Designing an antibody against a bacterial monooxygenase

The target is a protein from a Betaproteobacteria bacterium, annotated as an antibiotic biosynthesis monooxygenase. The binder is an antibody Fv, made of the variable domains VH and VL.

Target sequence: MIIFSLSVVVPKSRRGDLLHTVGALLGPTRVVPGCTGCRLYTDYENLNAFTLVEEWTSQAALDQHLASDAYKTLVGAIELSAEPPRVQFDTVAERAGLEVFAAARR

Starting design: VH: EVQLQQSGPELVRPGASMKISCKASGYTLTSNEMNWVKQSHGKNLEWIGLILTDFGFTSYNQKFKGKATLTVDKSSSTAYMELLSLTSEDSAVYYCARLVFDYYTDSSSFYWGQGTTLTVSS VL: QAVVTQESALTTSPGETVTLTCRSSTGAITDDTGVNWVQEKPDHLFTGLIGGDNNRAPGVPARFSGSLIGDKAALTITGAQTEDEAIYFCALFIALKWVFGGGTKLTVL

Predicted starting complex, target first:
Amino acid sequence: MIIFSLSVVVPKSRRGDLLHTVGALLGPTRVVPGCTGCRLYTDYENLNAFTLVEEWTSQAALDQHLASDAYKTLVGAIELSAEPPRVQFDTVAERAGLEVFAAARR
Amino acid sequence: EVQLQQSGPELVRPGASMKISCKASGYTLTSNEMNWVKQSHGKNLEWIGLILTDFGFTSYNQKFKGKATLTVDKSSSTAYMELLSLTSEDSAVYYCARLVFDYYTDSSSFYWGQGTTLTVSS
Amino acid sequence: QAVVTQESALTTSPGETVTLTCRSSTGAITDDTGVNWVQEKPDHLFTGLIGGDNNRAPGVPARFSGSLIGDKAALTITGAQTEDEAIYFCALFIALKWVFGGGTKLTVL
Repeated sequence: MIIFSLSVVVPKSRRGDLLHTVGALLGPTRVVPGCTGCRLYTDYENLNAFTLVEEWTSQAALDQHLASDAYKTLVGAIELSAEPPRVQFDTVAERAGLEVFAAARR
Repeated sequence: EVQLQQSGPELVRPGASMKISCKASGYTLTSNEMNWVKQSHGKNLEWIGLILTDFGFTSYNQKFKGKATLTVDKSSSTAYMELLSLTSEDSAVYYCARLVFDYYTDSSSFYWGQGTTLTVSS
Repeated sequence: QAVVTQESALTTSPGETVTLTCRSSTGAITDDTGVNWVQEKPDHLFTGLIGGDNNRAPGVPARFSGSLIGDKAALTITGAQTEDEAIYFCALFIALKWVFGGGTKLTVL
């Protein structure tokens, strides 16, 4: 499993266009084979900061997505960032859920 | 100071293709949004498209997709617009317009080239 | 496709305050919409006036200001001068594309 994260900070005057453009990518991305999640977040402490998080079953599925029309939208968002964007690709070694809280009780 | 120098006026035949150049001075194109605008007879401005130089991102007015192609040569600080399959309706003045954006102050301004007159003969 | 609408012509006098407006077909113009104002003087002389969060470009006289009025963007010239006679365009950045209005011809008599 691969997690792709893209964080950008945009000027207030570009915020509406960024949200519309990246927001429109979310639905189409969720139906791509190998995508297990796609969400756009706003930073509570900075309304101009946004993070796109995508989850992929394999590197091959992610690579195919990045070679698609989604590339232009992602590059456009990167180019609009007021600060250097943060781009991360994380390979998930282990994933745990609510059971972690049950284990911590003891 | 930003200055934009466009190529000179052109007289072309229908069906031809042509390329307009826009050379930037005072700045390199590697940090700029370059726009292209058509002004037909009268006052109308039509935005054709833009190119961002860092990753080569392009965005076009749907009306000009297939008509216009935007490129940049970073080594010469020159942007280009190629127009294909010219007709008399393409006769106009074409401008390059650089958007300079200051993200810290959230301010921006367009800096305009002198224009390139294109005449497509009948 | 978005359409940007401006008054076709306005007339004012030296010393008067005049306001030009700009409307988007896609909805109200808000503070997170990029609005640029551009002046065209004779001989195709284009000058960027206002951009970003309604900020004046360097060297633009203080009599020019940008604002929001209701659901529209506005350019106000406080104390118009005869050299302000020009065509004024607004441009909006929508879905990674610029959309220019039809322009307002301002006459100063």

The site spans two helical stretches of the target, Lys12 to Thr21 and Lys72 to Ser81, with the adjoining loop residues Pro11, Ala82 and Glu83. Antibody residues always carry VH or VL and are numbered sequentially along each chain; other residues belong to the target. Every structure and binding effect here is computed, and none is measured.

What happens with serine in place of VH Glu33?

Prediction: The design underperforms in silico by a wide margin. In the starting design, this CDR-H1 glutamate forms a salt bridge with target Arg14. Serine is short and uncharged, which probably removes an anchor, and the antibody no longer settles into a credible position.

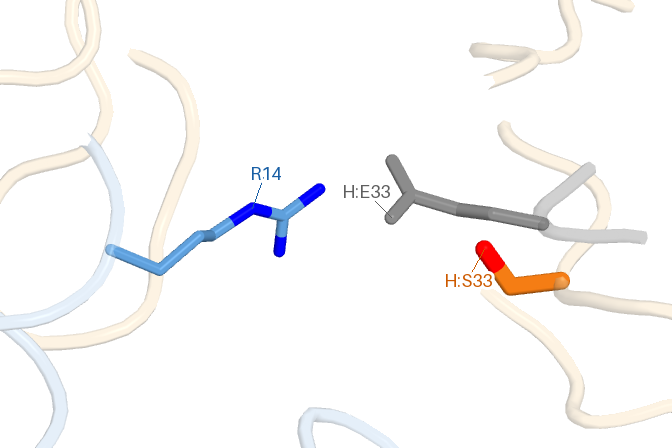
Serine in place of VH Glu33 near target Arg14, overlaid on the earlier pose, with the old side chain gray, the new one orange and target residues blue. Only one of the repeated predictions is pictured each time, with dashes for its possible hydrogen bonds; the text counts only contacts that most of the models share.

How does a design fare with valine in place of VL Gly34 and tyrosine in place of VL Leu96?

Prediction: A large loss is predicted, with no reliable binding arrangement. VL Gly34 normally makes a backbone-to-backbone hydrogen bond with Ser13, while the VL Leu96 backbone bonds to Asp17 and its side chain rests on Thr21. Either larger residue could crowd these close approaches.

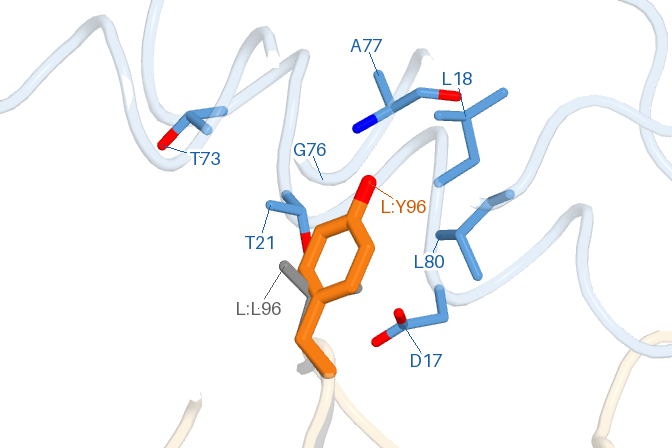
Tyrosine in place of VL Leu96, overlaid on the earlier pose near target Asp17, Thr21 and Ala77.

What about lysine in place of VL Gly52?

Prediction: This mutation is expected to reduce affinity sharply, and the complex becomes uncertain. The CDR-L2 glycine only grazes Ser13, so lost contacts explain little. Lysine may lack room, and it brings positive charge toward Lys12 and Arg14.

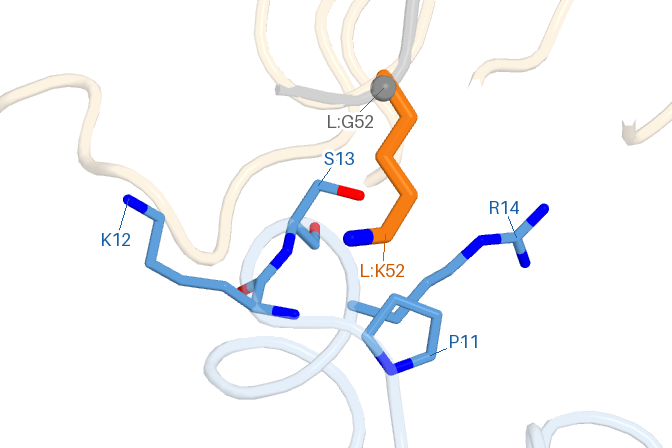
Lysine in place of VL Gly52, overlaid on the earlier pose near target Pro11 through Arg14.

What follows from leucine in place of VL Asp31 and tryptophan in place of VL Gly52?

Prediction: Binding is predicted to diminish greatly, with no dependable placement. VL Asp31 lies against Lys12, where leucine gives up a complementary charge. Tryptophan puts a bulky ring system where glycine skims Ser13, perhaps crowding it. Either mutation could be responsible.

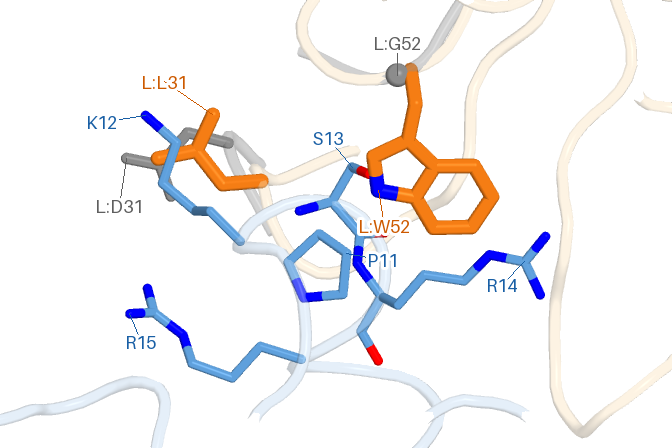
Leucine in place of VL Asp31 and tryptophan in place of VL Gly52, overlaid on the earlier pose near target Pro11 through Arg15.

How do tyrosines in place of VL Asp32 and VL Phe93 affect binding?

Prediction: The pair brings a large predicted loss and no trustworthy complex. VL Asp32 sits against Arg15 and Gly16, bonding backbone to backbone with the latter, and VL Phe93 covers Arg14 and Asp17. Losing an acid beside arginine may hurt, as may squeezing in a hydroxyl.

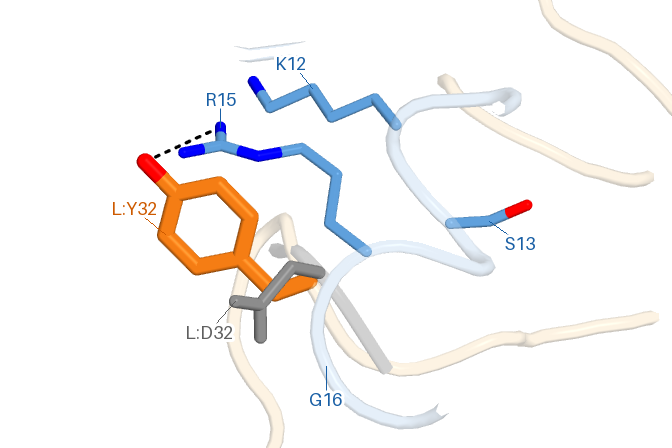
Tyrosine in place of VL Asp32, with target Lys12, Ser13, Arg15 and Gly16.

What comes of glycine in place of VH Phe101 and proline in place of VL Gly34?

Prediction: The design underperforms badly in silico, and its position is unresolved. Glycine removes the CDR-H3 ring that lies on Pro11 and Arg14. Proline restricts the backbone and lacks an amide hydrogen, so it could disrupt the VL Gly34 bond to Ser13.

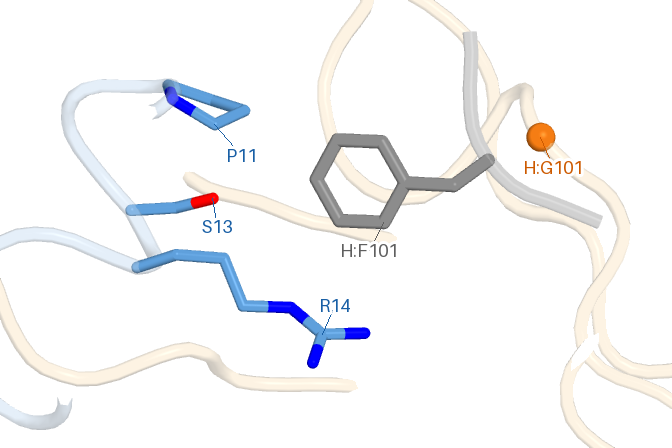
Glycine in place of VH Phe101, overlaid on the earlier pose near target Pro11, Ser13 and Arg14.

What if we put leucine in place of VH Phe55 and alanine in place of VL Gly52?

Prediction: Affinity is expected to fall steeply, with no convincing pose. VH Phe55 contacts Val75, Ile78 and Glu79, and its backbone bonds to Glu79. Leucine may cover this patch less well, but even a methyl group could be too much at VL position 52, near Ser13.

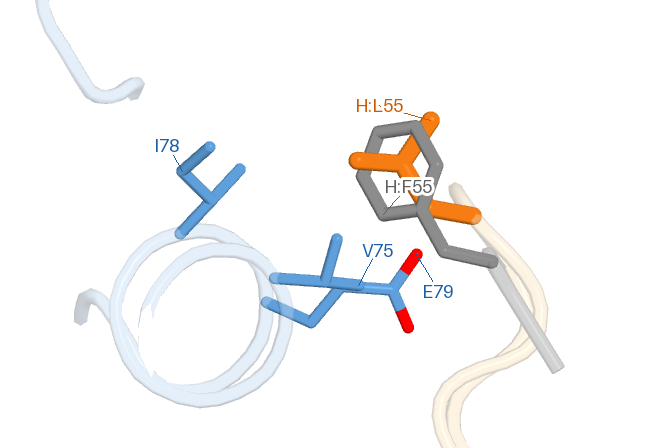
Leucine in place of VH Phe55, with target Val75, Ile78 and Glu79.

What is the effect of asparagine in place of VH Ser31 and isoleucine in place of VL Thr33?

Prediction: The design outperforms the start in silico and becomes the best design so far, so both mutations carry forward. VH Asn31 brushes Leu80, where serine has no stable contact, and VL Ile33 grazes Ser13 just as threonine does. Such faint contacts do not explain the gain.

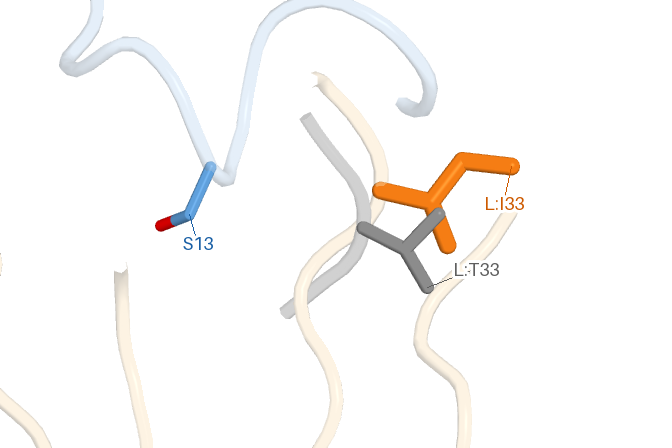
Isoleucine in place of VL Thr33, beside target Ser13.

How does arginine in place of VH Phe55 change things?

Prediction: Arginine is predicted to boost binding, and it joins the best design so far. It gives up the ring's contacts with Val75 and Ile78 and the backbone bond to Glu79, but forms a salt bridge with that glutamate. Charge pairing probably outweighs the lost packing. Elsewhere, VH Asp54 loosens its contact with Glu79 and VH Phe57 leaves Lys72, while VH Glu33 reaches Leu80, VH Tyr103 reaches Glu83 and VL Asp31 pairs with Arg15.

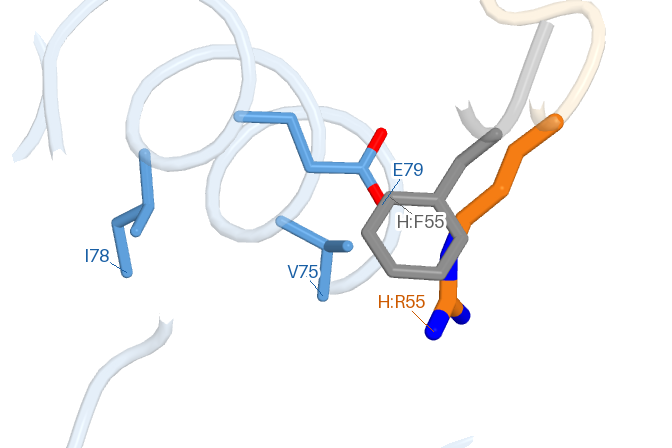
Arginine in place of VH Phe55, with target Val75, Ile78 and Glu79.

What happens with phenylalanine in place of VH Leu50 and tyrosine in place of VH Phe57?

Prediction: This design underperforms the best design so far in silico. VH Tyr57 extends the old Gly76 contact to Lys72 and Thr73, but VH Phe50 loses leucine's hold on Leu80. VH Glu33 and VH Leu52 also leave Leu80, suggesting that packing around this hydrophobic residue matters more than the added reach.

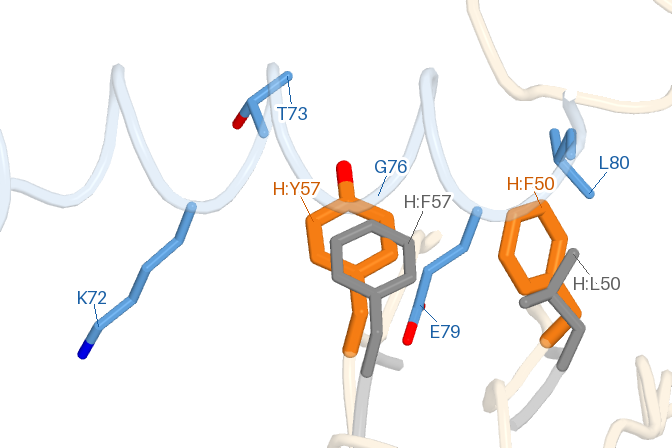
Phenylalanine in place of VH Leu50 and tyrosine in place of VH Phe57, with target Lys72, Thr73, Gly76, Glu79 and Leu80.

What does leucine in place of VL Ile94 do?

Prediction: Modelled binding is essentially unchanged, and the mutation is not kept. Both isomers only skim Asp17, so their shapes probably matter little. A new contact between VH Phe57 and Leu80 brings no clear benefit.

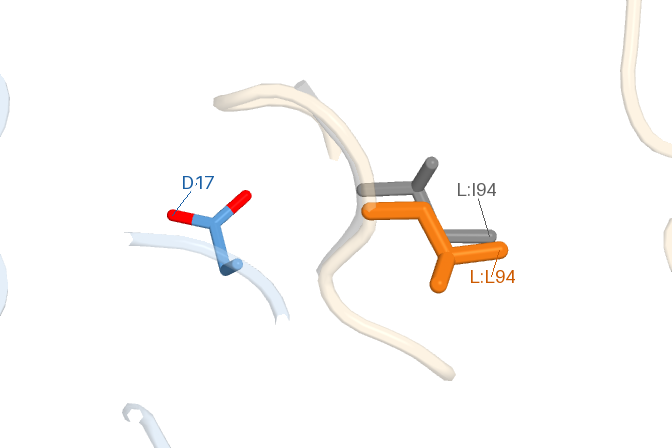
Leucine in place of VL Ile94, beside target Asp17.

And tyrosine in place of VH Phe101 with serine in place of VL Asp53?

Prediction: Together they are expected to reduce affinity. Tyrosine keeps the packing on Pro11 and Arg14 and adds a hydrogen bond to Ser13. Serine loses the aspartate's salt bridge to Lys12, and VL Asp31 switches from Arg15 to Lys12. The lost charge pairing is a possible cause, though the tyrosine may also contribute.

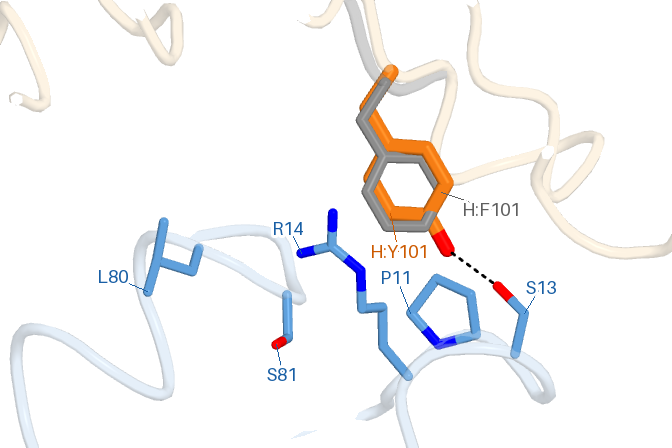
Tyrosine in place of VH Phe101, with target Pro11, Ser13, Arg14, Leu80 and Ser81.

How does the antibody respond to phenylalanine in place of VH Tyr103 and lysine in place of VL Asp53?

Prediction: The design performs about equally in silico, and neither mutation is kept. Phenylalanine retains the contacts with Pro11 and Ser81 through Glu83, and adds Leu80. VL Lys53 cannot pair with Lys12, and VL Asp31 again moves over from Arg15. Either the extra packing compensates or that salt bridge is dispensable, which cautions against blaming the previous loss on it alone.

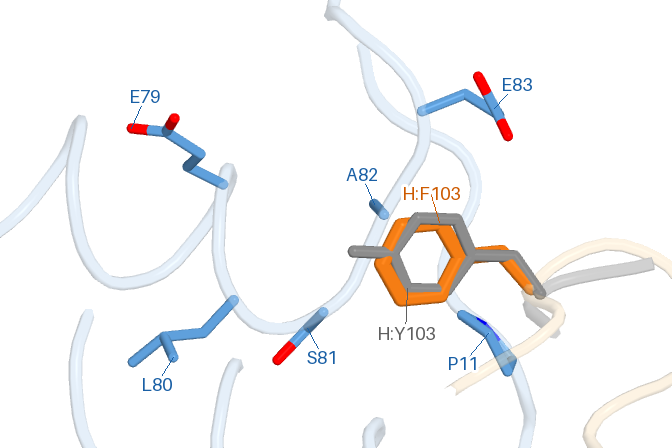
Phenylalanine in place of VH Tyr103, with target Pro11 and Glu79 through Glu83.

What results from arginine in place of VH Tyr103 and leucine in place of VL Phe93?

Prediction: The pair gives a predicted gain, and both enter the best design so far. Arginine preserves tyrosine's packing and adds hydrogen bonds to the backbone of Glu79, Leu80 and Ala82. Carbonyls exposed at the end of a helix suit its positive guanidinium group. VL Leu93 contacts Arg14, Asp17 and Leu80 as phenylalanine does. The new bonds are a plausible explanation, but neither mutation is tested alone.

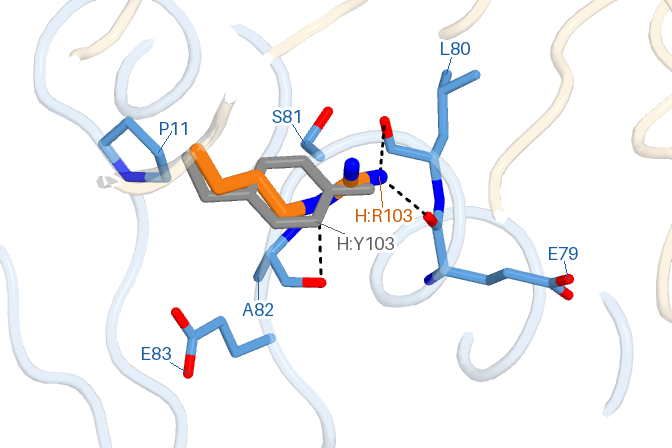
Arginine in place of VH Tyr103, with target Pro11 and Glu79 through Glu83.

What about leucine in place of VL Gly34 and phenylalanine in place of VL Leu96?

Prediction: Binding is predicted to diminish severely, and no reliable pose emerges. At stake are the glycine's backbone bond to Ser13 and the leucine's bond to Asp17 and packing on Thr21 and Ala77. Crowding is again plausible, although neither position is ever changed by itself.

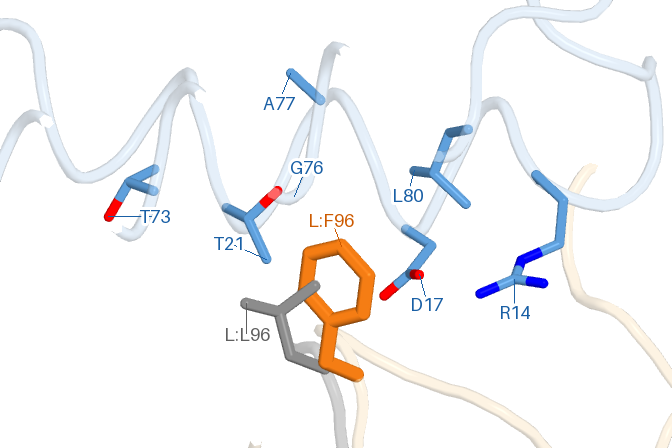
Phenylalanine in place of VL Leu96, with target residues including Asp17, Thr21 and Ala77.

How does a design do with leucine in place of VL Ala95 and tyrosine in place of VL Trp98?

Prediction: It underperforms heavily in silico. Leucine keeps alanine's backbone bond to Asp17, and tyrosine hydrogen-bonds to Arg14, which tryptophan only brushes. However, VH Glu33 leaves Leu80 and VH Phe101 leaves Ser81. The CDR-L3 changes may unsettle the neighboring VH loops, though the contacts do not fully explain so large a drop.

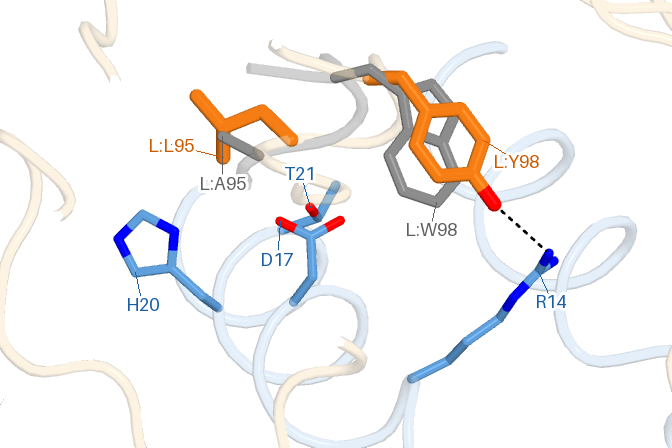
Leucine in place of VL Ala95 and tyrosine in place of VL Trp98, with target Arg14, Asp17, His20 and Thr21.

What follows from asparagine in place of VH Asp54 and proline in place of VL Gly52?

Prediction: A large loss is predicted, and the antibody's placement becomes uncertain. Asparagine should relieve the repulsion between VH Asp54 and Glu79, but any benefit is hidden. Every tested replacement of VL Gly52 accompanies a steep loss, suggesting that this spot near Ser13 needs glycine's small size or backbone freedom.

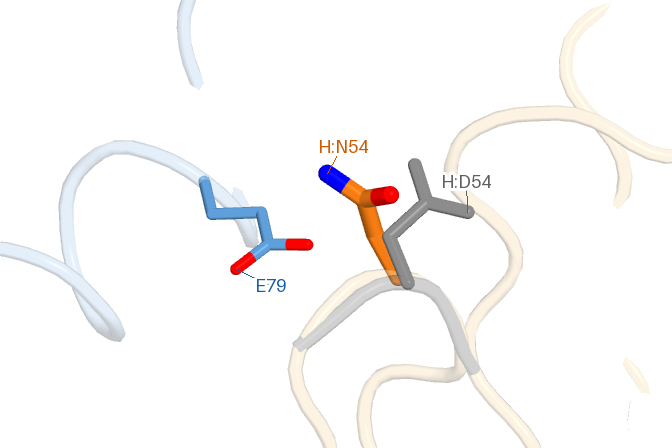
Asparagine in place of VH Asp54, overlaid on the earlier pose near target Glu79.

What happens with valine in place of VH Leu52 and threonine in place of VH Asp106?

Prediction: These mutations are expected to reduce affinity greatly. The shorter valine only skims Glu79 and Leu80, where leucine packs. Threonine makes no lasting contact, whereas aspartate rests on Pro11 and Ser13 and hydrogen-bonds to Ser13 and the Lys12 and Ser13 backbone. An acid suits the exposed amides at the start of a helix, so its removal is probably costly, though valine may share the blame.

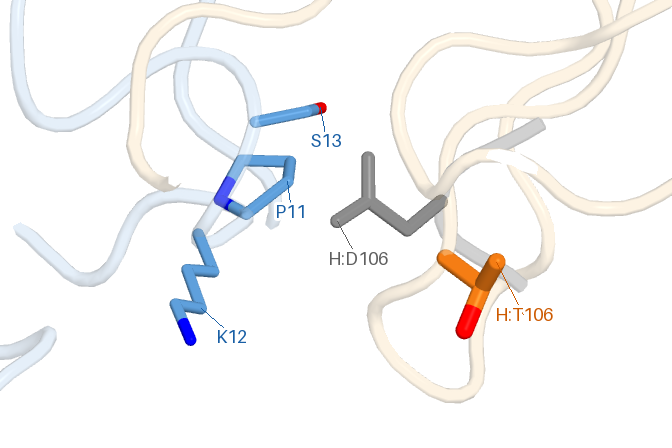
Threonine in place of VH Asp106, with target Pro11, Lys12 and Ser13.

The best design overall is the one that introduces VH Arg103 and VL Leu93, and it also carries VH Asn31, VH Arg55 and VL Ile33. It far outperforms the start in silico, and its interface is modelled with confidence.

Final design: VH: EVQLQQSGPELVRPGASMKISCKASGYTLTNNEMNWVKQSHGKNLEWIGLILTDRGFTSYNQKFKGKATLTVDKSSSTAYMELLSLTSEDSAVYYCARLVFDRYTDSSSFYWGQGTTLTVSS VL: QAVVTQESALTTSPGETVTLTCRSSTGAITDDIGVNWVQEKPDHLFTGLIGGDNNRAPGVPARFSGSLIGDKAALTITGAQTEDEAIYFCALLIALKWVFGGGTKLTVL

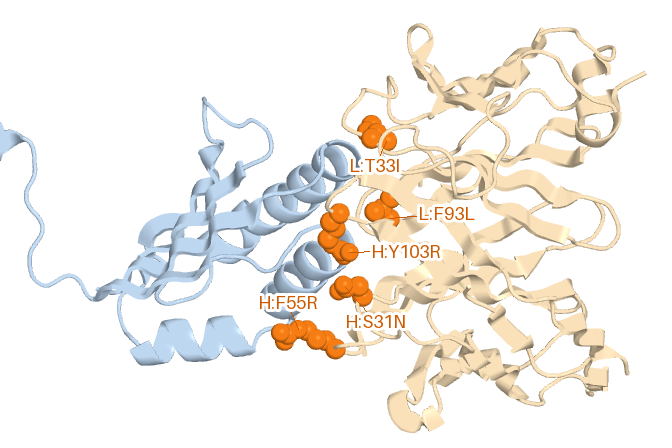
The final complex, with the target pale blue, the antibody pale orange and side chains that differ from the start as orange spheres.

What, then, does this target want from a binder? Around Lys12 to Arg15, the predictions favor acids: VH Asp106 at the start of the helix, VL Asp31 and VL Asp32 beside Arg15, and, less certainly, VL Asp53 beside Lys12. They also favor keeping VH Glu33, which pairs with Arg14 in the starting design and lies on Leu80 in the final one.

At the end of the other helix, they favor positive side chains: VH Arg55 against Glu79 and probably VH Arg103 against the nearby backbone. Between the charged patches they favor hydrophobic packing, with VH Leu50, VH Leu52 and VL Leu93 on Leu80, and VH Phe101 on Pro11 and Arg14.

They favor preserving the close backbone bonds from VL Gly34 to Ser13, VL Asp32 to Gly16, and VL Ala95 and VL Leu96 to Asp17. They argue against replacing VL Gly52 or adding bulk at VL positions 34, 95 and 96, though most of this evidence comes from paired mutations.